Target sequence, an HTH merR-type domain-containing protein from Bacillales: MESKVMSIGVVCELTGLTERQIRYYEERKLIFPERTKGGNRRYSFEDVKIIQEIHQKMQEGFNTFELKELNKTKKQRCTPIFR

Starting design, a 94-residue minibinder: SDKENTTFRTFNYKIDDKSTAIIDMALDKNGEILQMMVNVDGGFDKMIEIVRDELIKKGYKPKLDVEEDKEEKKAVFNFKGGVVTILYYEDENQ

Predicted structure:
């Protein structure tokens, strides 16, 4: 379990995505950043990997409702596709 | 299965010269709106008008509820059998 220390700005740099895209994934319950006392979002490297996977799937034509349903199906194996 | 009859659509919509929306839809087997998420980068009020007009044209009777705070603007249209949500996120780096 990695600490959630990266700001949204750092995540944008690492992923090439906009802040609005990343916040949209949070609204859709595909990622779960932590909040600082000041209300700022913090992410781990695991969150970055999940964000990149979400983006790749959406480029393949997946919809956020579809991705959310895949998470709910609950993998029978060790690792979820998305948090 | 019964849940597998849902159709999913994603597309971009140009609101005006400066603003676009990313639209995620979940439709039932008859093409009726179950859920729709509209993520806009501007033109929030204009997108509300567009969605309201389109819902009325399609025969829905939407009831609008709008909330705004320093982080976001949210408009929710509720109608029988479905919901449409329009979202605008304030930039944290302002």
């Amino acid at each position: 379990m990695e600490s959630k220390v990266m700001s949204i700005g750092v995540v944008c740099e690492l992923t090439g995505l906009t802040e609005r895209q990343i916040r949209y994934y949070e609204e859709r319950k595909l990622i779960f950043p932590e909040r600082t006392k000041g209300g700022n979002r913090r992410y781990s490297f695991e969150d970055v990997k999940i964000i990149q996977e979400i983006h790749q799937k959406m480029q393949e034509g997946f919809n956020t409702f579809e991705l959310k349903e895949l998470n709910k199906t609950k993998k029978q194996r060790c690792t979820p596709i998305f948090r | 299965s019964d849940k597998e009859n849902t159709t999913f659509r994603t597309f971009n919509y140009k609101i005006d010269d400066k603003s676009t929306a990313i639209i995620d839809m979940a439709l039932d087997k008859n093409g009726e709106i179950l859920q729709m998420m509209v993520n806009v980068d501007g033109g929030f009020d204009k997108m509300i008008e567009i969605v309201r007009d389109e819902l009325i044209k399609k025969g829905y009777k939407p009831k609008l509820d709008v909330e705004e705070d320093k982080e976001e603007k949210k408009a929710v249209f509720n109608f029988k059998g479905g919901v449409v949500t329009i979202l605008y996120y304030e930039d944290e780096n302002q």

The site lay mostly on the target's helices. It combined the aromatic rings of Y24 and F65, the polar N63 and T64, and a charged stretch including E19, R20, R23 and E27. The binder faced it with several strands and their loops.

Every structure and binding effect described here was predicted by computation, and none was measured. Each candidate was made from the baseline, the best design so far, and compared with it.

## Candidate 1

Mutating V to D at position 40 and D to K at position 91 gave a poorer predicted binder. Binder V40, on strand 3, had grazed target R20, and loop residue D91 had sat near target E19. Both new charges looked complementary, yet no reliable complex emerged, and neither mutation could be blamed separately.

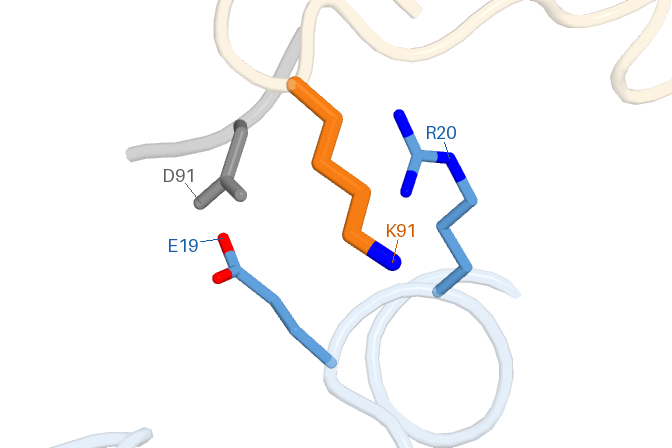
D to K at position 91, overlaid on the baseline's pose near target E19 and R20, with the old side chain gray, the new one orange and target residues blue. Each close-up shows one of several predicted models, with close polar atoms joined by dashes; only those that persist from model to model count as bonds in the text.

## Candidate 2

With F to Y at position 8, predicted affinity was about the same. Either ring on strand 1 rested against target N63, F65 and E66, so the hydroxyl apparently added little. The baseline kept F.

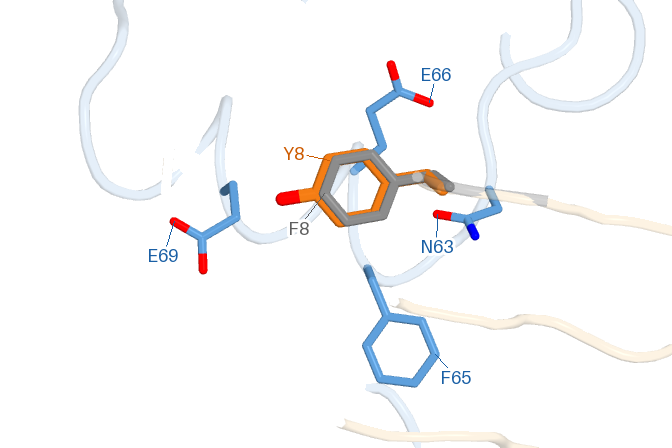
F to Y at position 8, with target N63, F65, E66 and E69.

## Candidate 3

The pairing of F to H at position 8 with N to V at position 39 came out behind in the prediction. It made the ring beside target F65 smaller and more polar, and removed a strand 3 amide that had touched target Y24. The binder's placement became uncertain, and either mutation could have been responsible.

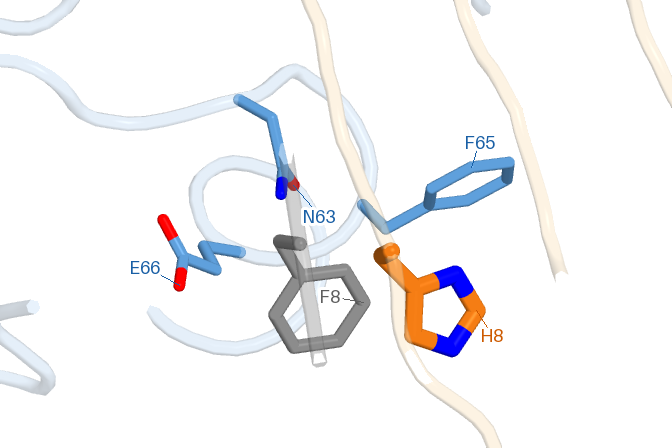
F to H at position 8, with target N63, F65 and E66.

## Candidate 4

M to E at position 37 was disfavored by the calculation. From strand 3, methionine had lain against target Y24, R28 and F65. Glutamate gave no dependable pose, perhaps because burying a charge beside aromatic rings cost more than pairing with the arginine could repay.

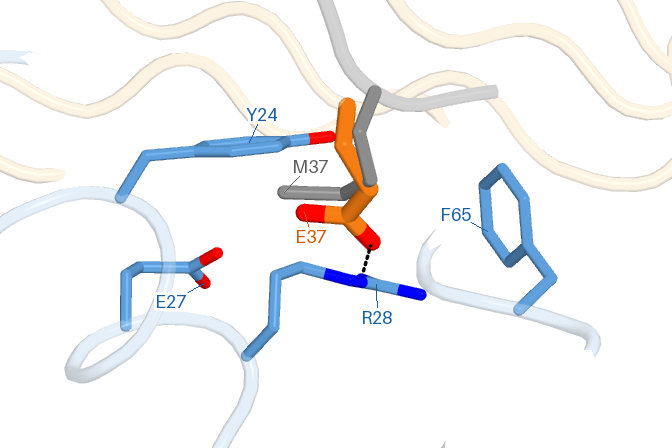
M to E at position 37, with target Y24, E27, R28 and F65.

## Candidate 5

Changing E to M at position 92 left the design roughly level by the score, and was not kept. This loop glutamate had formed a salt bridge with target R41 and a backbone hydrogen bond to target E19, whereas methionine only brushed target R23. Relief of repulsion from target E19 may have offset the lost bonds.

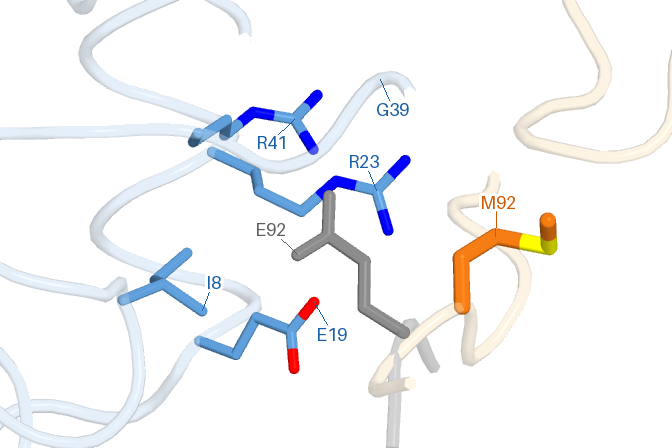
E to M at position 92, with target E19, R23 and R41.

## Candidate 6

With F to Q at position 8, predicted affinity was lower. The ring that had met target N63, F65 and E66 gave way to a flexible amide, and the binder could not be placed reliably. This suggested that the patch needed a largely nonpolar partner of suitable shape.

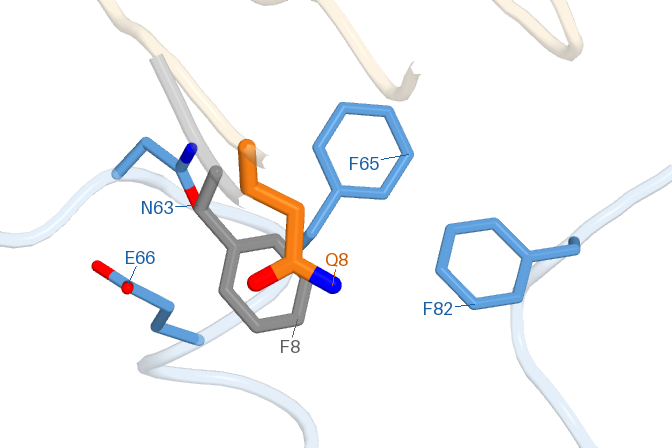
F to Q at position 8, with target N63, F65 and E66.

## Candidate 7

The mutation D to Y at position 24 was inferior by the score. Binder D24, on strand 2, had hydrogen-bonded to target Y24, N63 and T64 while touching F65. A bulky ring probably could not fit that polar network, though no trustworthy pose was available to confirm it.

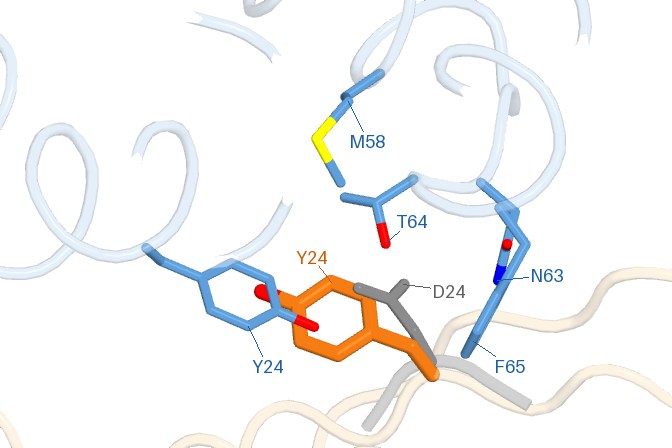
D to Y at position 24, overlaid on the baseline's pose near target Y24, N63, T64 and F65.

## Candidate 8

Mutating M to I at position 37 lowered predicted affinity. Isoleucine was still nonpolar, yet the complex became uncertain. Being shorter and branched near the backbone, it may have failed to reach across target Y24, R28 and F65 as methionine had.

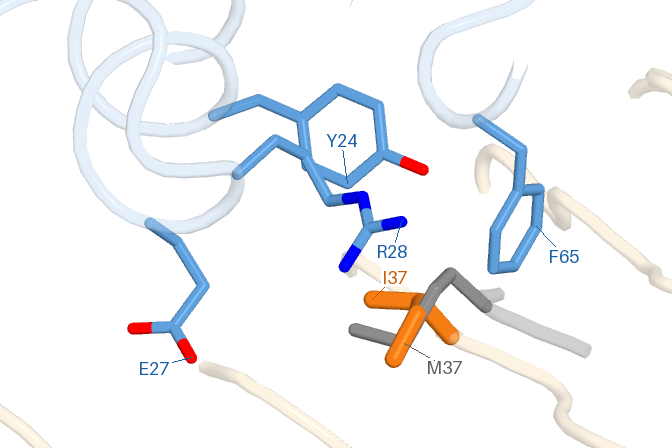
M to I at position 37, with target Y24, E27, R28 and F65.

## Candidate 9

Together, D to T at position 24 and Y to D at position 89 made a poorer predicted binder. The design lost both the hydrogen-bonding carboxylate and a strand 6 ring that had lain against target R20, R23 and Y24. Either loss might explain why its position on the target became doubtful.

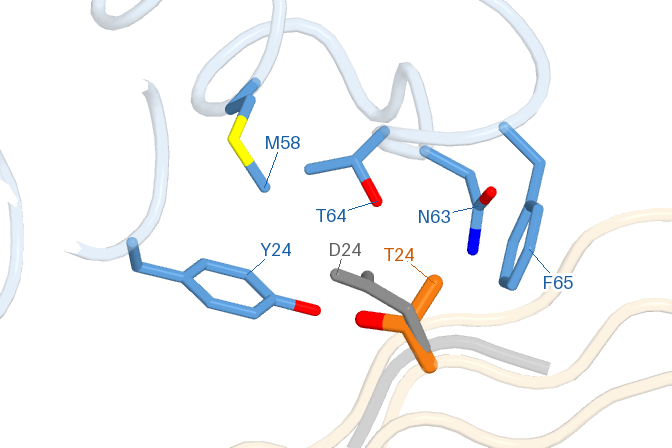
D to T at position 24, overlaid on the baseline's pose near target Y24, N63, T64 and F65.

## Candidate 10

M to Y at position 37 came out ahead in the prediction and entered the baseline. Tyrosine met the same target residues, Y24, R28 and F65, but its flat ring probably suited the two aromatics and the arginine better. Elsewhere, binder N39 and D41 gained bonds to target R20, while binder Y88 lost one and binder D24 lost contact with target N63.

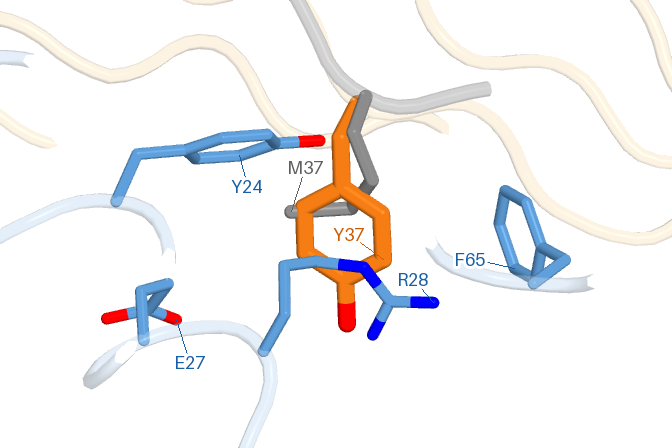
M to Y at position 37, with target Y24, E27, R28 and F65.

## Candidate 11

Combining M to V at position 25 with Y to I at position 37 was disfavored by the calculation. No convincing complex remained. Binder M25, on strand 2, had bonded to target N63 through its backbone, which valine could in principle retain. Isoleucine had already fared poorly alone and was the likelier cause, although valine could not be cleared.

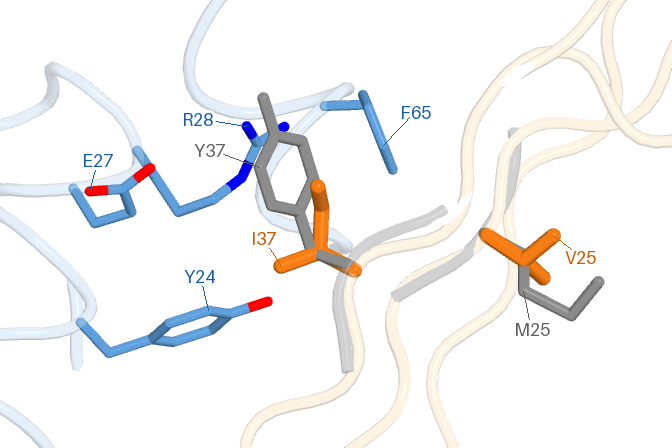
Y to I at position 37 and M to V at position 25, with target Y24, E27, R28 and F65.

## Candidate 12

After I to F at position 22, predicted affinity was higher, and this design became the baseline. Isoleucine on strand 2 had touched target R20, whereas phenylalanine settled against target Y24 and M58. An aromatic ring and a methionine plausibly offered it a better nonpolar fit. Nearby bonds to target R20 also shifted, with binder Y88 regaining its hydrogen bond and binder D41 losing its salt bridge.

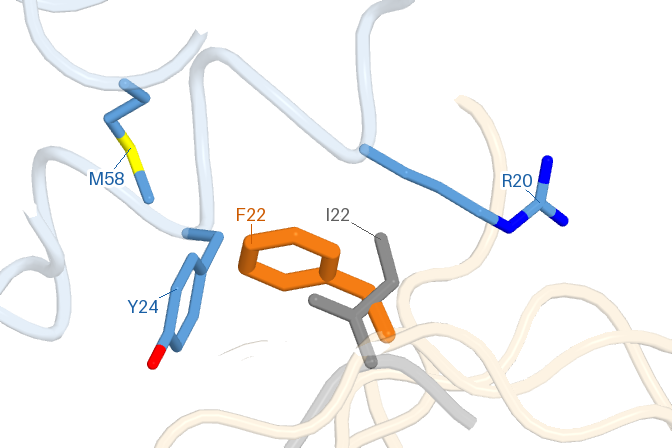
I to F at position 22, with target R20, Y24 and M58.

## Candidate 13

The candidate carrying A to I at position 26 and D to K at position 91 was far inferior by the score. The small strand 2 alanine had sat against target F65, where isoleucine may have been too bulky. However, the pose was unreliable, and the lysine had also featured in Candidate 1, so either mutation could have contributed.

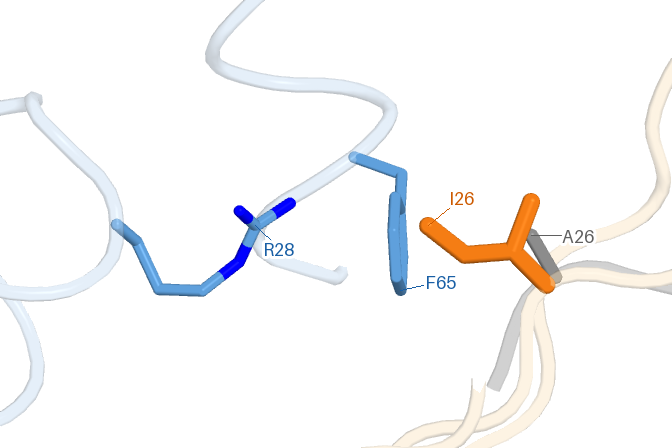
A to I at position 26, overlaid on the baseline's pose near target R28 and F65.

## Candidate 14

F to W at position 8 produced a poorer predicted binder. Tryptophan kept the contacts with target N63, F65 and E66 and reached E69 as well, but binder D24 no longer rested against target N63. The larger ring may have disturbed the neighboring fit despite touching more of the target.

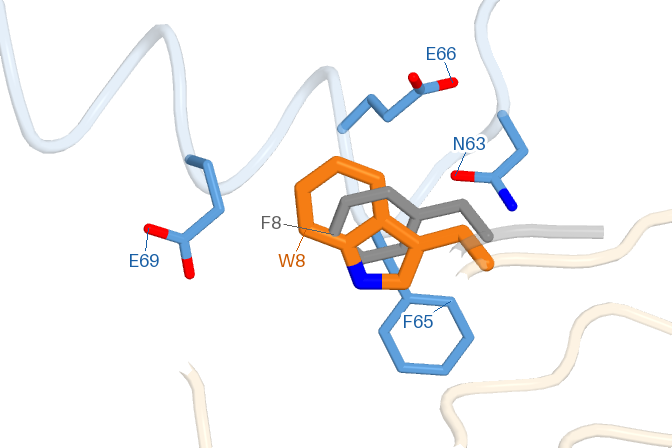
F to W at position 8, with target N63, F65, E66 and E69.

## Candidate 15

With Y to L at position 37, predicted affinity fell sharply. Without the ring against target Y24, R28 and F65, the binder had no well-defined placement. Like isoleucine, leucine suggested that this position needed reach and a flat surface as well as hydrophobicity.

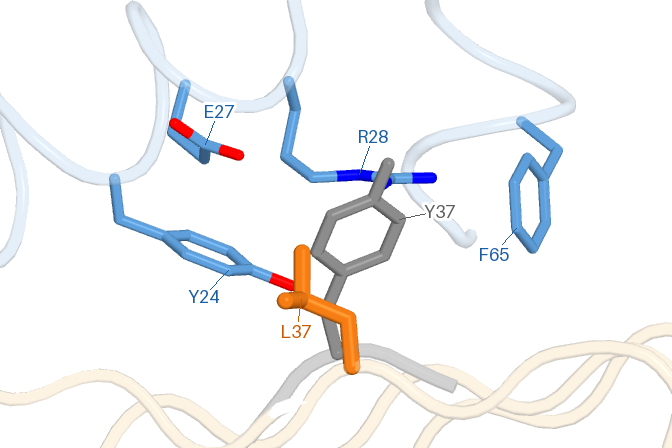
Y to L at position 37, with target Y24, E27, R28 and F65.

## Candidate 16

The mutation D to P at position 91 was favored by the calculation and carried forward. Aspartate had held a negative charge near target E19, which proline touched only lightly. Removing that repulsion probably helped, and proline may also have stiffened the loop. Around target R20, binder N39 gained contacts while binder Y88 and Y89 lost hydrogen bonds.

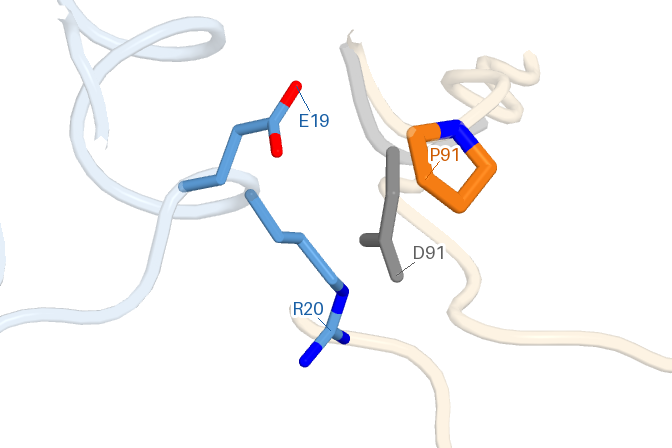
D to P at position 91, with target E19 and R20.

## Candidate 17

M to L at position 25, joined by E to D at position 92, came out behind in the prediction. Leucine preserved the backbone bond to target N63. In this baseline, binder E92 had lain against target I8, N40 and R41 and formed a salt bridge with R41. The shorter aspartate lost those contacts but stayed near the like charge of target E19. That was a plausible cause, though neither mutation was tried alone.

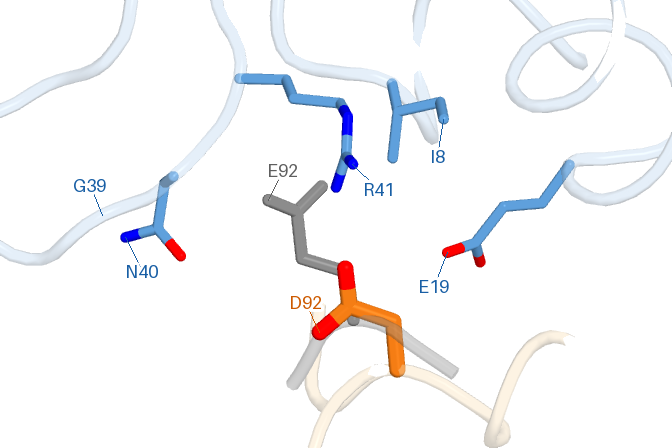
E to D at position 92, with target I8, E19, N40 and R41.

## Candidate 18

Changing F to V at position 22 gave a much poorer predicted binder. Valine lost the contacts with target Y24 and M58 and merely skimmed target R20, apparently too short to fill the space the ring had occupied.

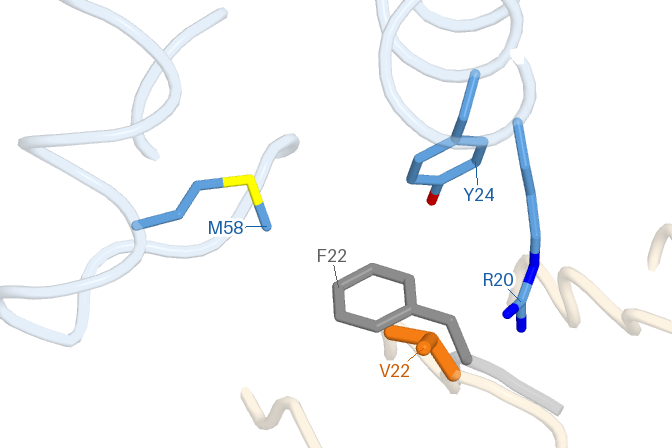
F to V at position 22, with target R20, Y24 and M58.

## Candidate 19

Together, F to Y at position 8 and T to S at position 10 were superior by the score, and both were kept. Tyrosine met target N63, F65 and E66 as phenylalanine had, and serine on strand 1 only grazed target N63, like the baseline's threonine. These contacts did not explain the gain. Tyrosine alone had been neutral in an earlier design and serine was never tried alone, so the credit belonged to the pair.

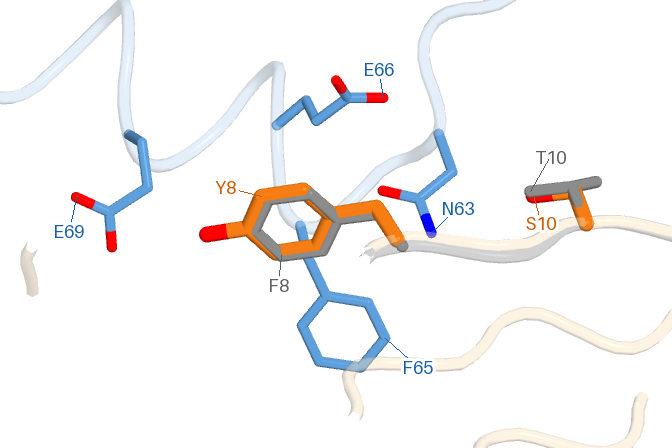
F to Y at position 8 and T to S at position 10, with target N63, F65, E66 and E69.

## The final design

Candidate 19 was the best overall, with a confidently modelled interface and far higher predicted affinity than the start. It carried the new residues Y8, S10, F22, Y37 and P91.

Final sequence: SDKENTTYRSFNYKIDDKSTAFIDMALDKNGEILQMYVNVDGGFDKMIEIVRDELIKKGYKPKLDVEEDKEEKKAVFNFKGGVVTILYYEPENQ

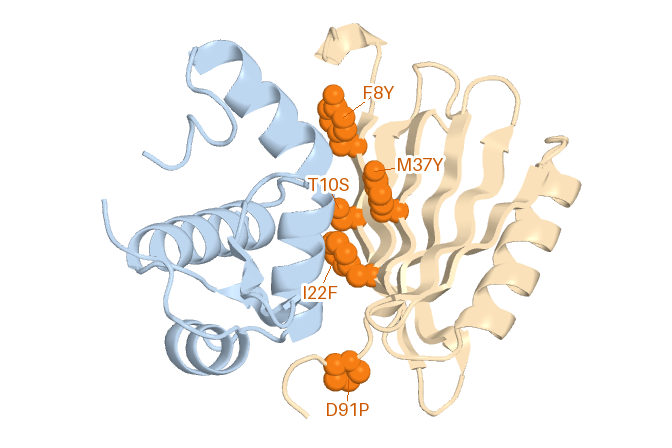
The whole final complex, with the target pale blue, the binder pale orange and the side chains that differ from the start as orange spheres.

The predictions favored aromatic side chains around target Y24 and F65: tyrosine at binder position 37, phenylalanine at 22, and phenylalanine or tyrosine at 8, the latter best alongside serine at 10. Between those target rings they favored keeping binder D24, a compact hydrogen-bonding partner for target Y24, N63 and T64. Binder A26, N39 and Y89 completed this surface, though none was mutated alone. At the charged edge, proline was preferred to aspartate at 91, and binder E92 reached target R41, although methionine had scored similarly there in the starting design.

The predictions argued against glutamate or branched aliphatic residues at 37, a small side chain at 22, a bulky ring at 24, and either glutamine or the oversized tryptophan at 8.